# Antibody mutations against a bacterial antibiotic biosynthesis monooxygenase

The target, an antibiotic biosynthesis monooxygenase (residues unprefixed): MVIQYVRYKIEKEDAEKFIAAHRKASEELDNSEVCLGHELTQCEEDPERFILRIEWSSVEDHMNGFRKSVQFRKVFEQIGFFLDAVEEMNHYHLTDIASRRAKGNDIPLSGV

The starting antibody Fv (heavy chain H: and light chain L:, each numbered sequentially): VH: EVQLQQSGAELVKPGASVKLSCTASGFDYEIDKIHWVKQRPEQGLEWIGRIELDNGLTKYDPKFQGKATITADTSSNTAYLQLSSLTSEDTAVYYCARDPDFDYWGQGTTLTVSS VL: DIVLTQSQKFMSTSVGDRVSVTCKASQNVVDLLAWYQQKPGQSPKALIYSVDIRYSGVPDRFTGSGSGTDFTLTISNVQSEDLAEYFCQQWYRRKTTFGGGTKLEIK

In silico complex, binder last:
Amino acid sequence: MVIQYVRYKIEKEDAEKFIAAHRKASEELDNSEVCLGHELTQCEEDPERFILRIEWSSVEDHMNGFRKSVQFRKVFEQIGFFLDAVEEMNHYHLTDIASRRAKGNDIPLSGV
Amino acid sequence: EVQLQQSGAELVKPGASVKLSCTASGFDYEIDKIHWVKQRPEQGLEWIGRIELDNGLTKYDPKFQGKATITADTSSNTAYLQLSSLTSEDTAVYYCARDPDFDYWGQGTTLTVSS
Amino acid sequence: DIVLTQSQKFMSTSVGDRVSVTCKASQNVVDLLAWYQQKPGQSPKALIYSVDIRYSGVPDRFTGSGSGTDFTLTISNVQSEDLAEYFCQQWYRRKTTFGGGTKLEIK
Repeated sequence: MVIQYVRYKIEKEDAEKFIAAHRKASEELDNSEVCLGHELTQCEEDPERFILRIEWSSVEDHMNGFRKSVQFRKVFEQIGFFLDAVEEMNHYHLTDIASRRAKGNDIPLSGV
Repeated sequence: EVQLQQSGAELVKPGASVKLSCTASGFDYEIDKIHWVKQRPEQGLEWIGRIELDNGLTKYDPKFQGKATITADTSSNTAYLQLSSLTSEDTAVYYCARDPDFDYWGQGTTLTVSS
Repeated sequence: DIVLTQSQKFMSTSVGDRVSVTCKASQNVVDLLAWYQQKPGQSPKALIYSVDIRYSGVPDRFTGSGSGTDFTLTISNVQSEDLAEYFCQQWYRRKTTFGGGTKLEIK
């Protein structure tokens, strides 16, 4: 498993369109067996900055599988315009240095 | 069929203005951005700018600010390129193309500026 | 602005040959690079996007390669209908620029 980090700088007036386009693209990512997870985060200190984190089964499965698929063409049609805002895009392997503190599941659920 | 249909050739005098059109049809997806490109034989392809069809927002190459005005009619999926204060340097073929990777191009409109 | 340089303005080849058209970017374009074919009197036709992905209907004798700043369009088993000008394009950093073009002539 590898992690792809994609760093964006998105102009303020484009932010709503960027998020909406990514929401549509996420449906195609969810249809891929080699995409194990994804998340889009926005920087607290600079709202124009975003990081997309995608978990791929391998670099090969991403680059020679998904990237050549019909799902990728559909993702590209949704987010391709915003790819000019990419500042960084690389694959990272996990080291054994990771930790996750368990949080309680006592967060109240909405009754709605 | 999917296509970008451009207006016909124009012959105009120096100092005049011209307005070129590009209409999108036959797409399975709603088209939301159209780009304009200038081509001269010795100057190659030059990006002029783009427009978002749904809201009219534009971006221009600085070289074309003041020369070019890009507008749109959302109801007809049509983009327009207006060129002002025409000179011989504006003689070219003008293309429209679909965002972002220009998978579809219009057929081109030849503009000739001649006294 | 990102400058795309196609150092070969003209190339001459024969049917059945293999040719390579090069494109050098003045900076990294993050794989936002495409290739177009323009036959005389026609509008450009899309061949390849994202460096090496062929558009639907493009023959597999057209291949793209490269990374970073150095990119190549390779035409294997050249056919007479491949007589055209070939352009690279990038759209990184919200601006599109084009290479100067490479004219391919068939002997």

All structures and effects described here were computed, and none was confirmed by experiment.

## Design 1: H:R50A and L:R93L

H:R50 in CDR-H2 rested against the target's F81, while L:R93 in CDR-L3 only grazed D84. Replacing both was expected to reduce affinity, and the starting design was kept. No reliable binding mode emerged, and neither mutation could be blamed individually.

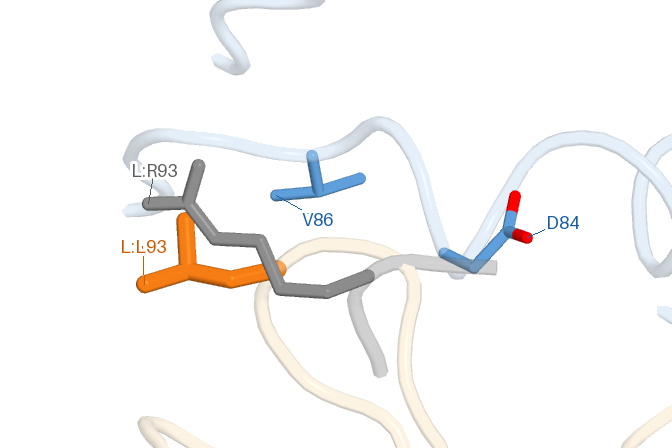
L:R93L near D84 and V86, with the old side chain gray, the new one orange and the target's residues blue. These views use one predicted model apiece and draw its polar contacts as dashes; the discussion ignores those that don't recur across predictions.

## Design 2: L:R94N

L:R94 in CDR-L3 formed a salt bridge with D14 and lay against D84, making a backbone hydrogen bond there. With asparagine, predicted affinity decreased, and the mutation was dropped. The complex could not be modelled confidently. Perhaps this pose depended on arginine's charge and reach.

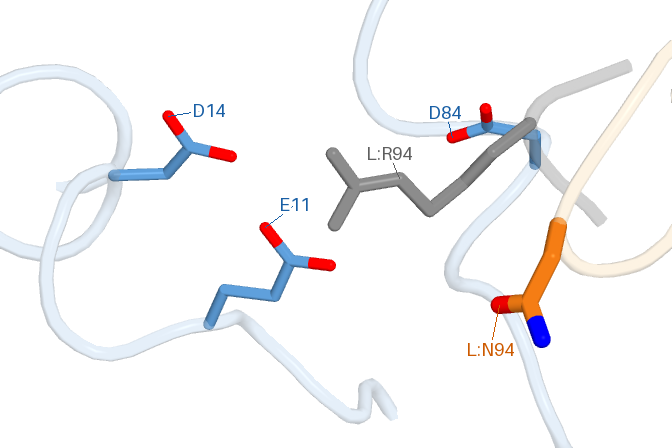
L:R94N with E11, D14 and D84.

## Design 3: H:K59N and L:D52E

H:K59 in CDR-H2 had no consistent partner, whereas L:D52 in CDR-L2 formed salt bridges with R67 and K68. The pair was computed to be unfavorable and was set aside. The pose became uncertain. Glutamate's extra length may have disturbed the salt bridges, but its effect was not isolated.

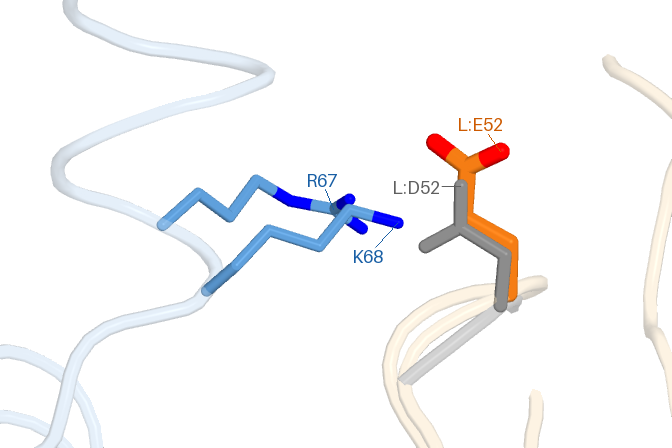
L:D52E with R67 and K68, the variant laid onto the earlier design's pose.

## Design 4: L:R93N

L:R93 made only marginal contact with D84. Asparagine here was expected to enhance affinity, making this the best design so far. L:N93 formed a backbone hydrogen bond with D84, and H:Y29 gained a hydrogen bond to E77. A small, neutral side chain may have let the loop settle closer.

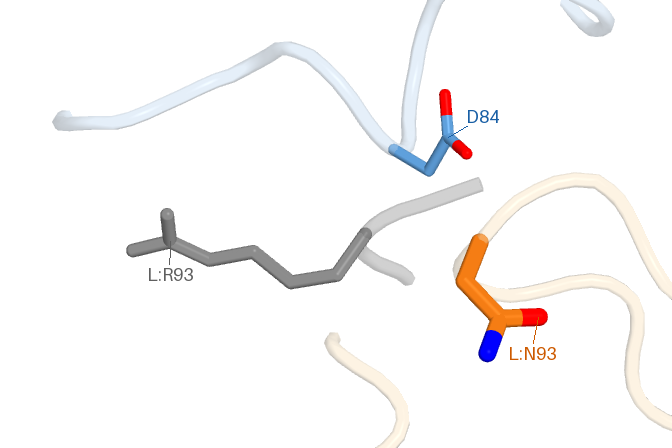
L:R93N beside D84.

## Design 5: H:R50E and L:W91H

H:R50 contacted F81, and L:W91 in CDR-L3 leaned on F76. Predicted affinity decreased, so design 4 stood. H:E50 sat near the like-charged D84, L:H91 touched L83, and L:L32, L:Y92 and L:N93 all lost hold of D84. Repulsion and a smaller aromatic ring were both plausible causes.

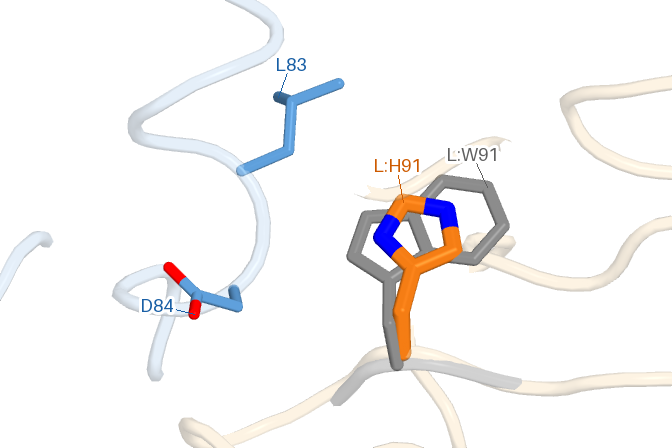
L:W91H with L83 and D84, the old binder laid onto the new pose.

## Design 6: H:D101R and H:D103W

Both CDR-H3 aspartates formed salt bridges with R73. H:D101 also touched F76, and H:D103 lay close to the like-charged E77. The double mutation was computed to be favorable and was carried forward.

The pose shifted. H:R101 lay along F76, E77, G80 and F81 and hydrogen-bonded to the E77 backbone, while H:W103 found no stable partner. H:K33 and H:R50 gained salt bridges with D84, although H:Y29 lost E77. Removing negative charge near an acidic surface may have outweighed the lost R73 bridges.

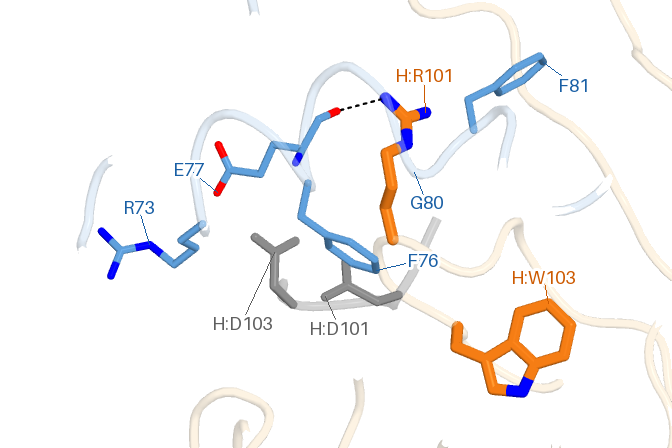
H:D101R and H:D103W with R73, F76, E77, G80 and F81.

## Design 7: L:V51Y

L:V51 in CDR-L2 scarcely reached R67. With tyrosine, predicted affinity increased, giving a new best design so far. The ring lay against R67, probably covering surface that valine was too short to reach. Elsewhere, H:R50 gained a salt bridge with E11 and H:P100 reached D84, while L:V30 lost M89 and L:Y92 lost E87.

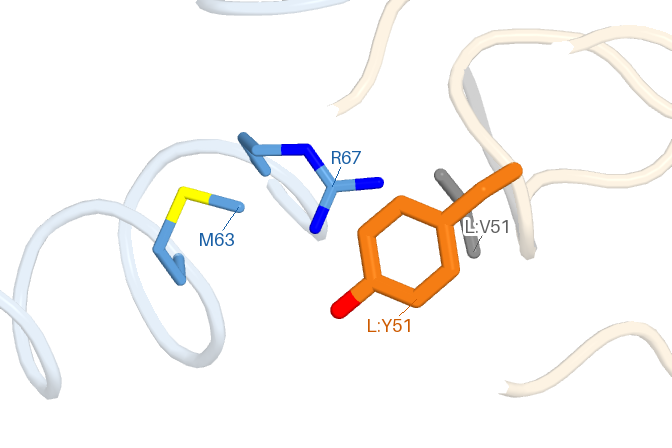
L:V51Y with M63 and R67.

## Design 8: H:P100V

H:P100 in CDR-H3 nestled against F81, L83 and D84. Valine left predicted affinity essentially unchanged and was not adopted. It touched F76 instead, while H:E52 picked up contact with F81 and H:D99 lost it. One nonpolar contact apparently substituted for another.

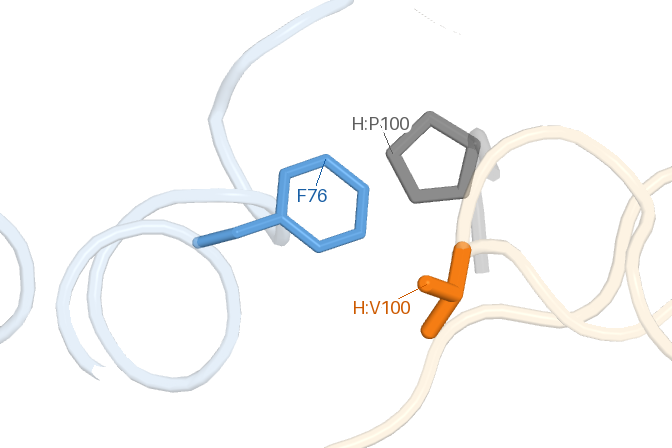
H:P100V near F76, the old binder laid onto the new pose.

## Design 9: L:Y92L

L:Y92 in CDR-L3 lay against E88 and hydrogen-bonded to N90 and the M89 backbone. The mutation was computed to be roughly neutral, and design 7 remained the reference. Leucine kept the E88 contact without the hydrogen bonds. New contacts, including L:V30 with M89 and L:I53 with K68, may have compensated.

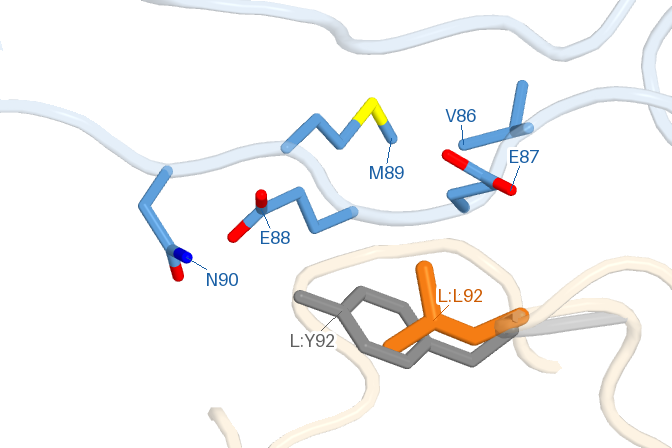
L:Y92L beside V86, E87, E88, M89 and N90.

## Design 10: H:E52Q

H:E52 in CDR-H2 sat near the acidic E11 and D14. Glutamine was expected to make little difference to affinity and was not kept. It hydrogen-bonded to D14 and removed the like-charge pairing, so that repulsion had probably cost little.

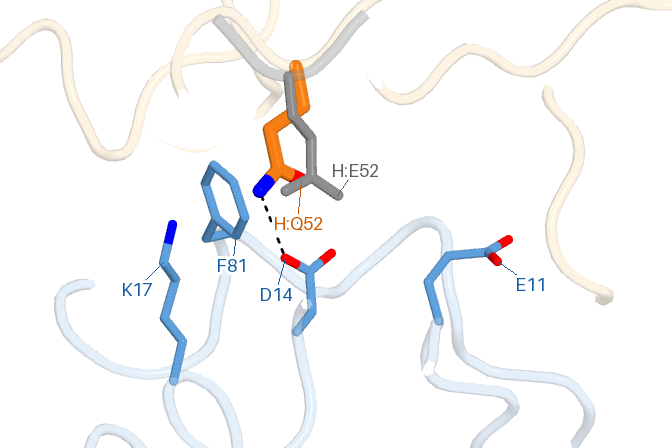
H:E52Q with E11, D14, K17 and F81.

## Design 11: L:N93D

L:N93 now made backbone-to-backbone hydrogen bonds with V86 and E87. Predicted affinity decreased sharply with aspartate, which was discarded. L:D93 held no lasting contact, H:R50 lost its bridge to E11, and H:P100 lost L83. Since the two side chains are similar in size, the likely cause was negative charge near D84, E87 and E88.

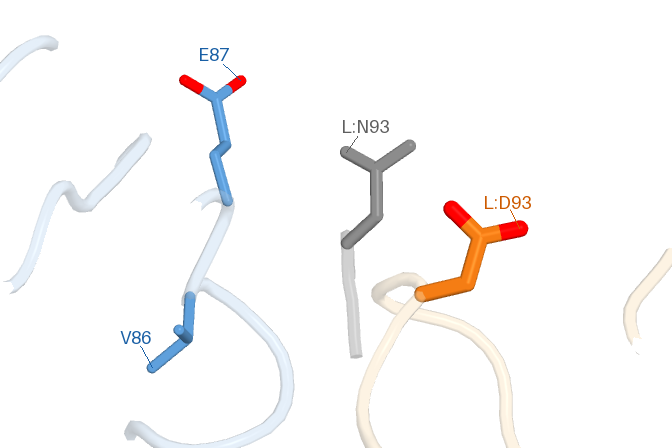
L:N93D with V86 and E87.

## Design 12: H:I31L, L:V30A and L:R94N

H:I31 in CDR-H1 had no regular contact, and L:V30 in CDR-L1 brushed M89 and N90. L:R94 stretched along D84 through E87, pairing with the V86 backbone and forming a salt bridge with E87, but also pressed against the positive K9. Together the mutations were expected to enhance affinity, and this became the best design so far.

H:L31 reached K17 and F81, L:A30 settled against M89, and L:N28 gained a hydrogen bond to N90. L:N94 kept the V86 pairing and hydrogen-bonded to E87 without crowding K9. L:R94N alone had been unfavorable in design 2, so either its changed surroundings suited it or the other mutations outweighed its cost.

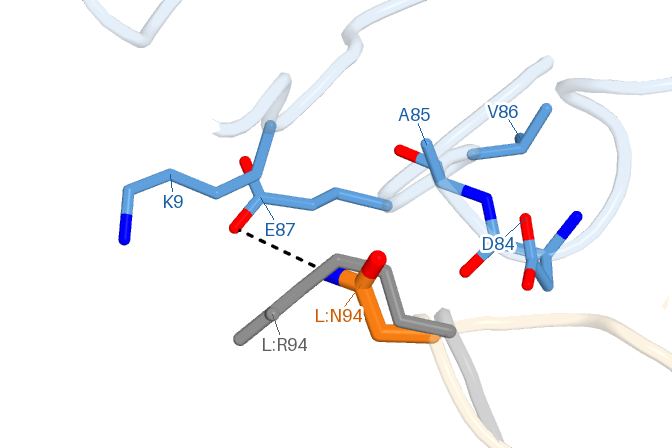
L:R94N with K9, D84, A85, V86 and E87.

## Design 13: H:E52Q, L:W91I and L:T96V

H:E52, still near D14, now formed a salt bridge with K17. L:W91 covered L83 and D84, and L:T96 in CDR-L3 had no persistent contact. The combination was computed to be unfavorable, leaving design 12 in place.

H:Q52 traded the bridge for contacts with D14 and F81, L:I91 retained only L83, and L:V96 remained unengaged. H:P100 and H:R101 also lost contacts. Removing tryptophan was a plausible cause, as in design 5, but the lost K17 bridge could also have mattered.

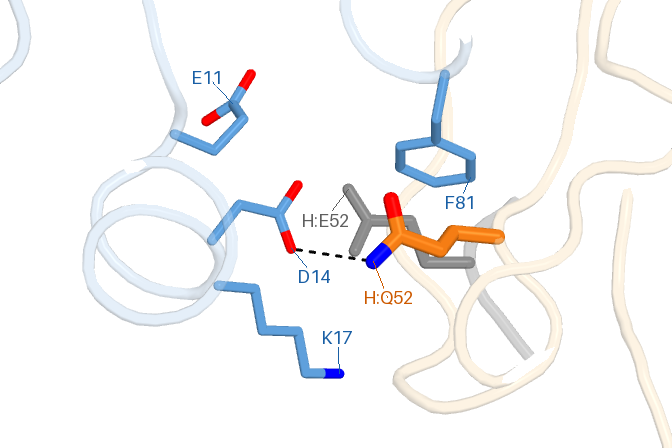
H:E52Q with E11, D14, K17 and F81.

## Design 14: L:Y92L

L:Y92 rested on E88 and M89, with hydrogen bonds to N90 and the M89 backbone. Predicted affinity hardly moved, and tyrosine was retained. Leucine contacted V86 and E87 instead. H:K59 gained a salt bridge with E11 and H:N55 a hydrogen bond to D14, perhaps offsetting contacts lost around D84.

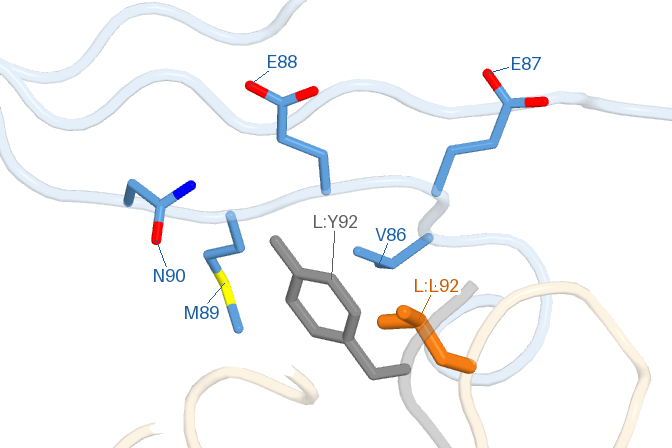
L:Y92L beside V86, E87, E88, M89 and N90.

## Design 15: H:L31I, L:L32E and L:N94Y

H:L31 touched K17 and F81, and L:L32 in CDR-L1 sat against V86 and M89. L:N94 contacted A85 and hydrogen-bonded to V86 and E87. These mutations were expected to reduce affinity greatly and were rejected. No dependable pose remained. Glutamate on a nonpolar patch or a bulky ring at L:94 could have been responsible, though neither was tested alone.

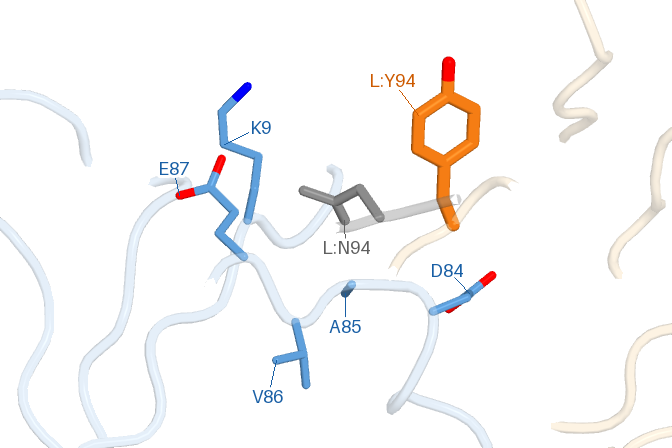
L:N94Y with K9, D84, A85, V86 and E87.

## The final design

Design 12 was the best overall, with a confidently modelled interface and far higher predicted affinity than the start. It carried H:I31L, H:D101R, H:D103W, L:V30A, L:V51Y, L:R93N and L:R94N.

Its sequence: VH: EVQLQQSGAELVKPGASVKLSCTASGFDYELDKIHWVKQRPEQGLEWIGRIELDNGLTKYDPKFQGKATITADTSSNTAYLQLSSLTSEDTAVYYCARDPRFWYWGQGTTLTVSS VL: DIVLTQSQKFMSTSVGDRVSVTCKASQNVADLLAWYQQKPGQSPKALIYSYDIRYSGVPDRFTGSGSGTDFTLTISNVQSEDLAEYFCQQWYNNKTTFGGGTKLEIK

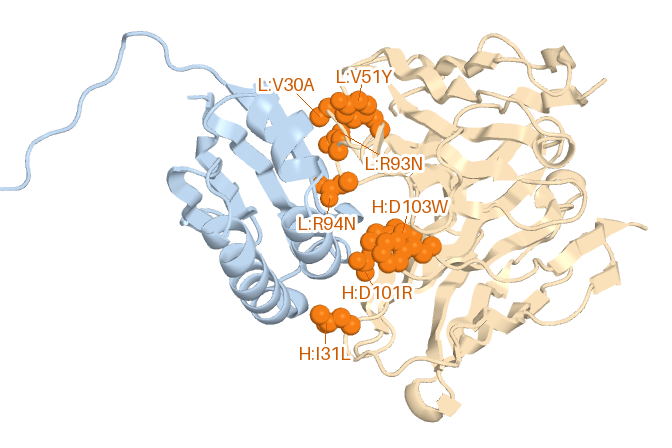
The whole final complex, with the target pale blue, the binder pale orange and side chains that differ from the start as orange spheres.

## What the predictions favored

The modelled interface centered on the target's F76 through N90. The predictions favored nonpolar cover for F76, F81, L83, V86 and M89, supplied by H:L31, H:P100, H:W103, L:A30, L:L32 and L:W91. H:R101 lay along the helix around F76, and the positive H:K33 and H:R50 met D84. Compact, neutral asparagines at L:93 and L:94 paired with the V86 backbone, though the latter was favored only alongside other mutations.

At the edges, the basic R67, K68 and K17 were matched by the acidic L:D52, H:E52 and H:D54, and an aromatic ring at L:51 was favored against R67. Valine at H:100, leucine at L:92 and, in design 10, glutamine at H:52 were tolerated without predicted gain.

The clearest thing to avoid was negative charge at L:93. Acids at H:50 or L:32, smaller residues at L:91 and tyrosine at L:94 were also suspect, but each appeared only in unfavorable combinations.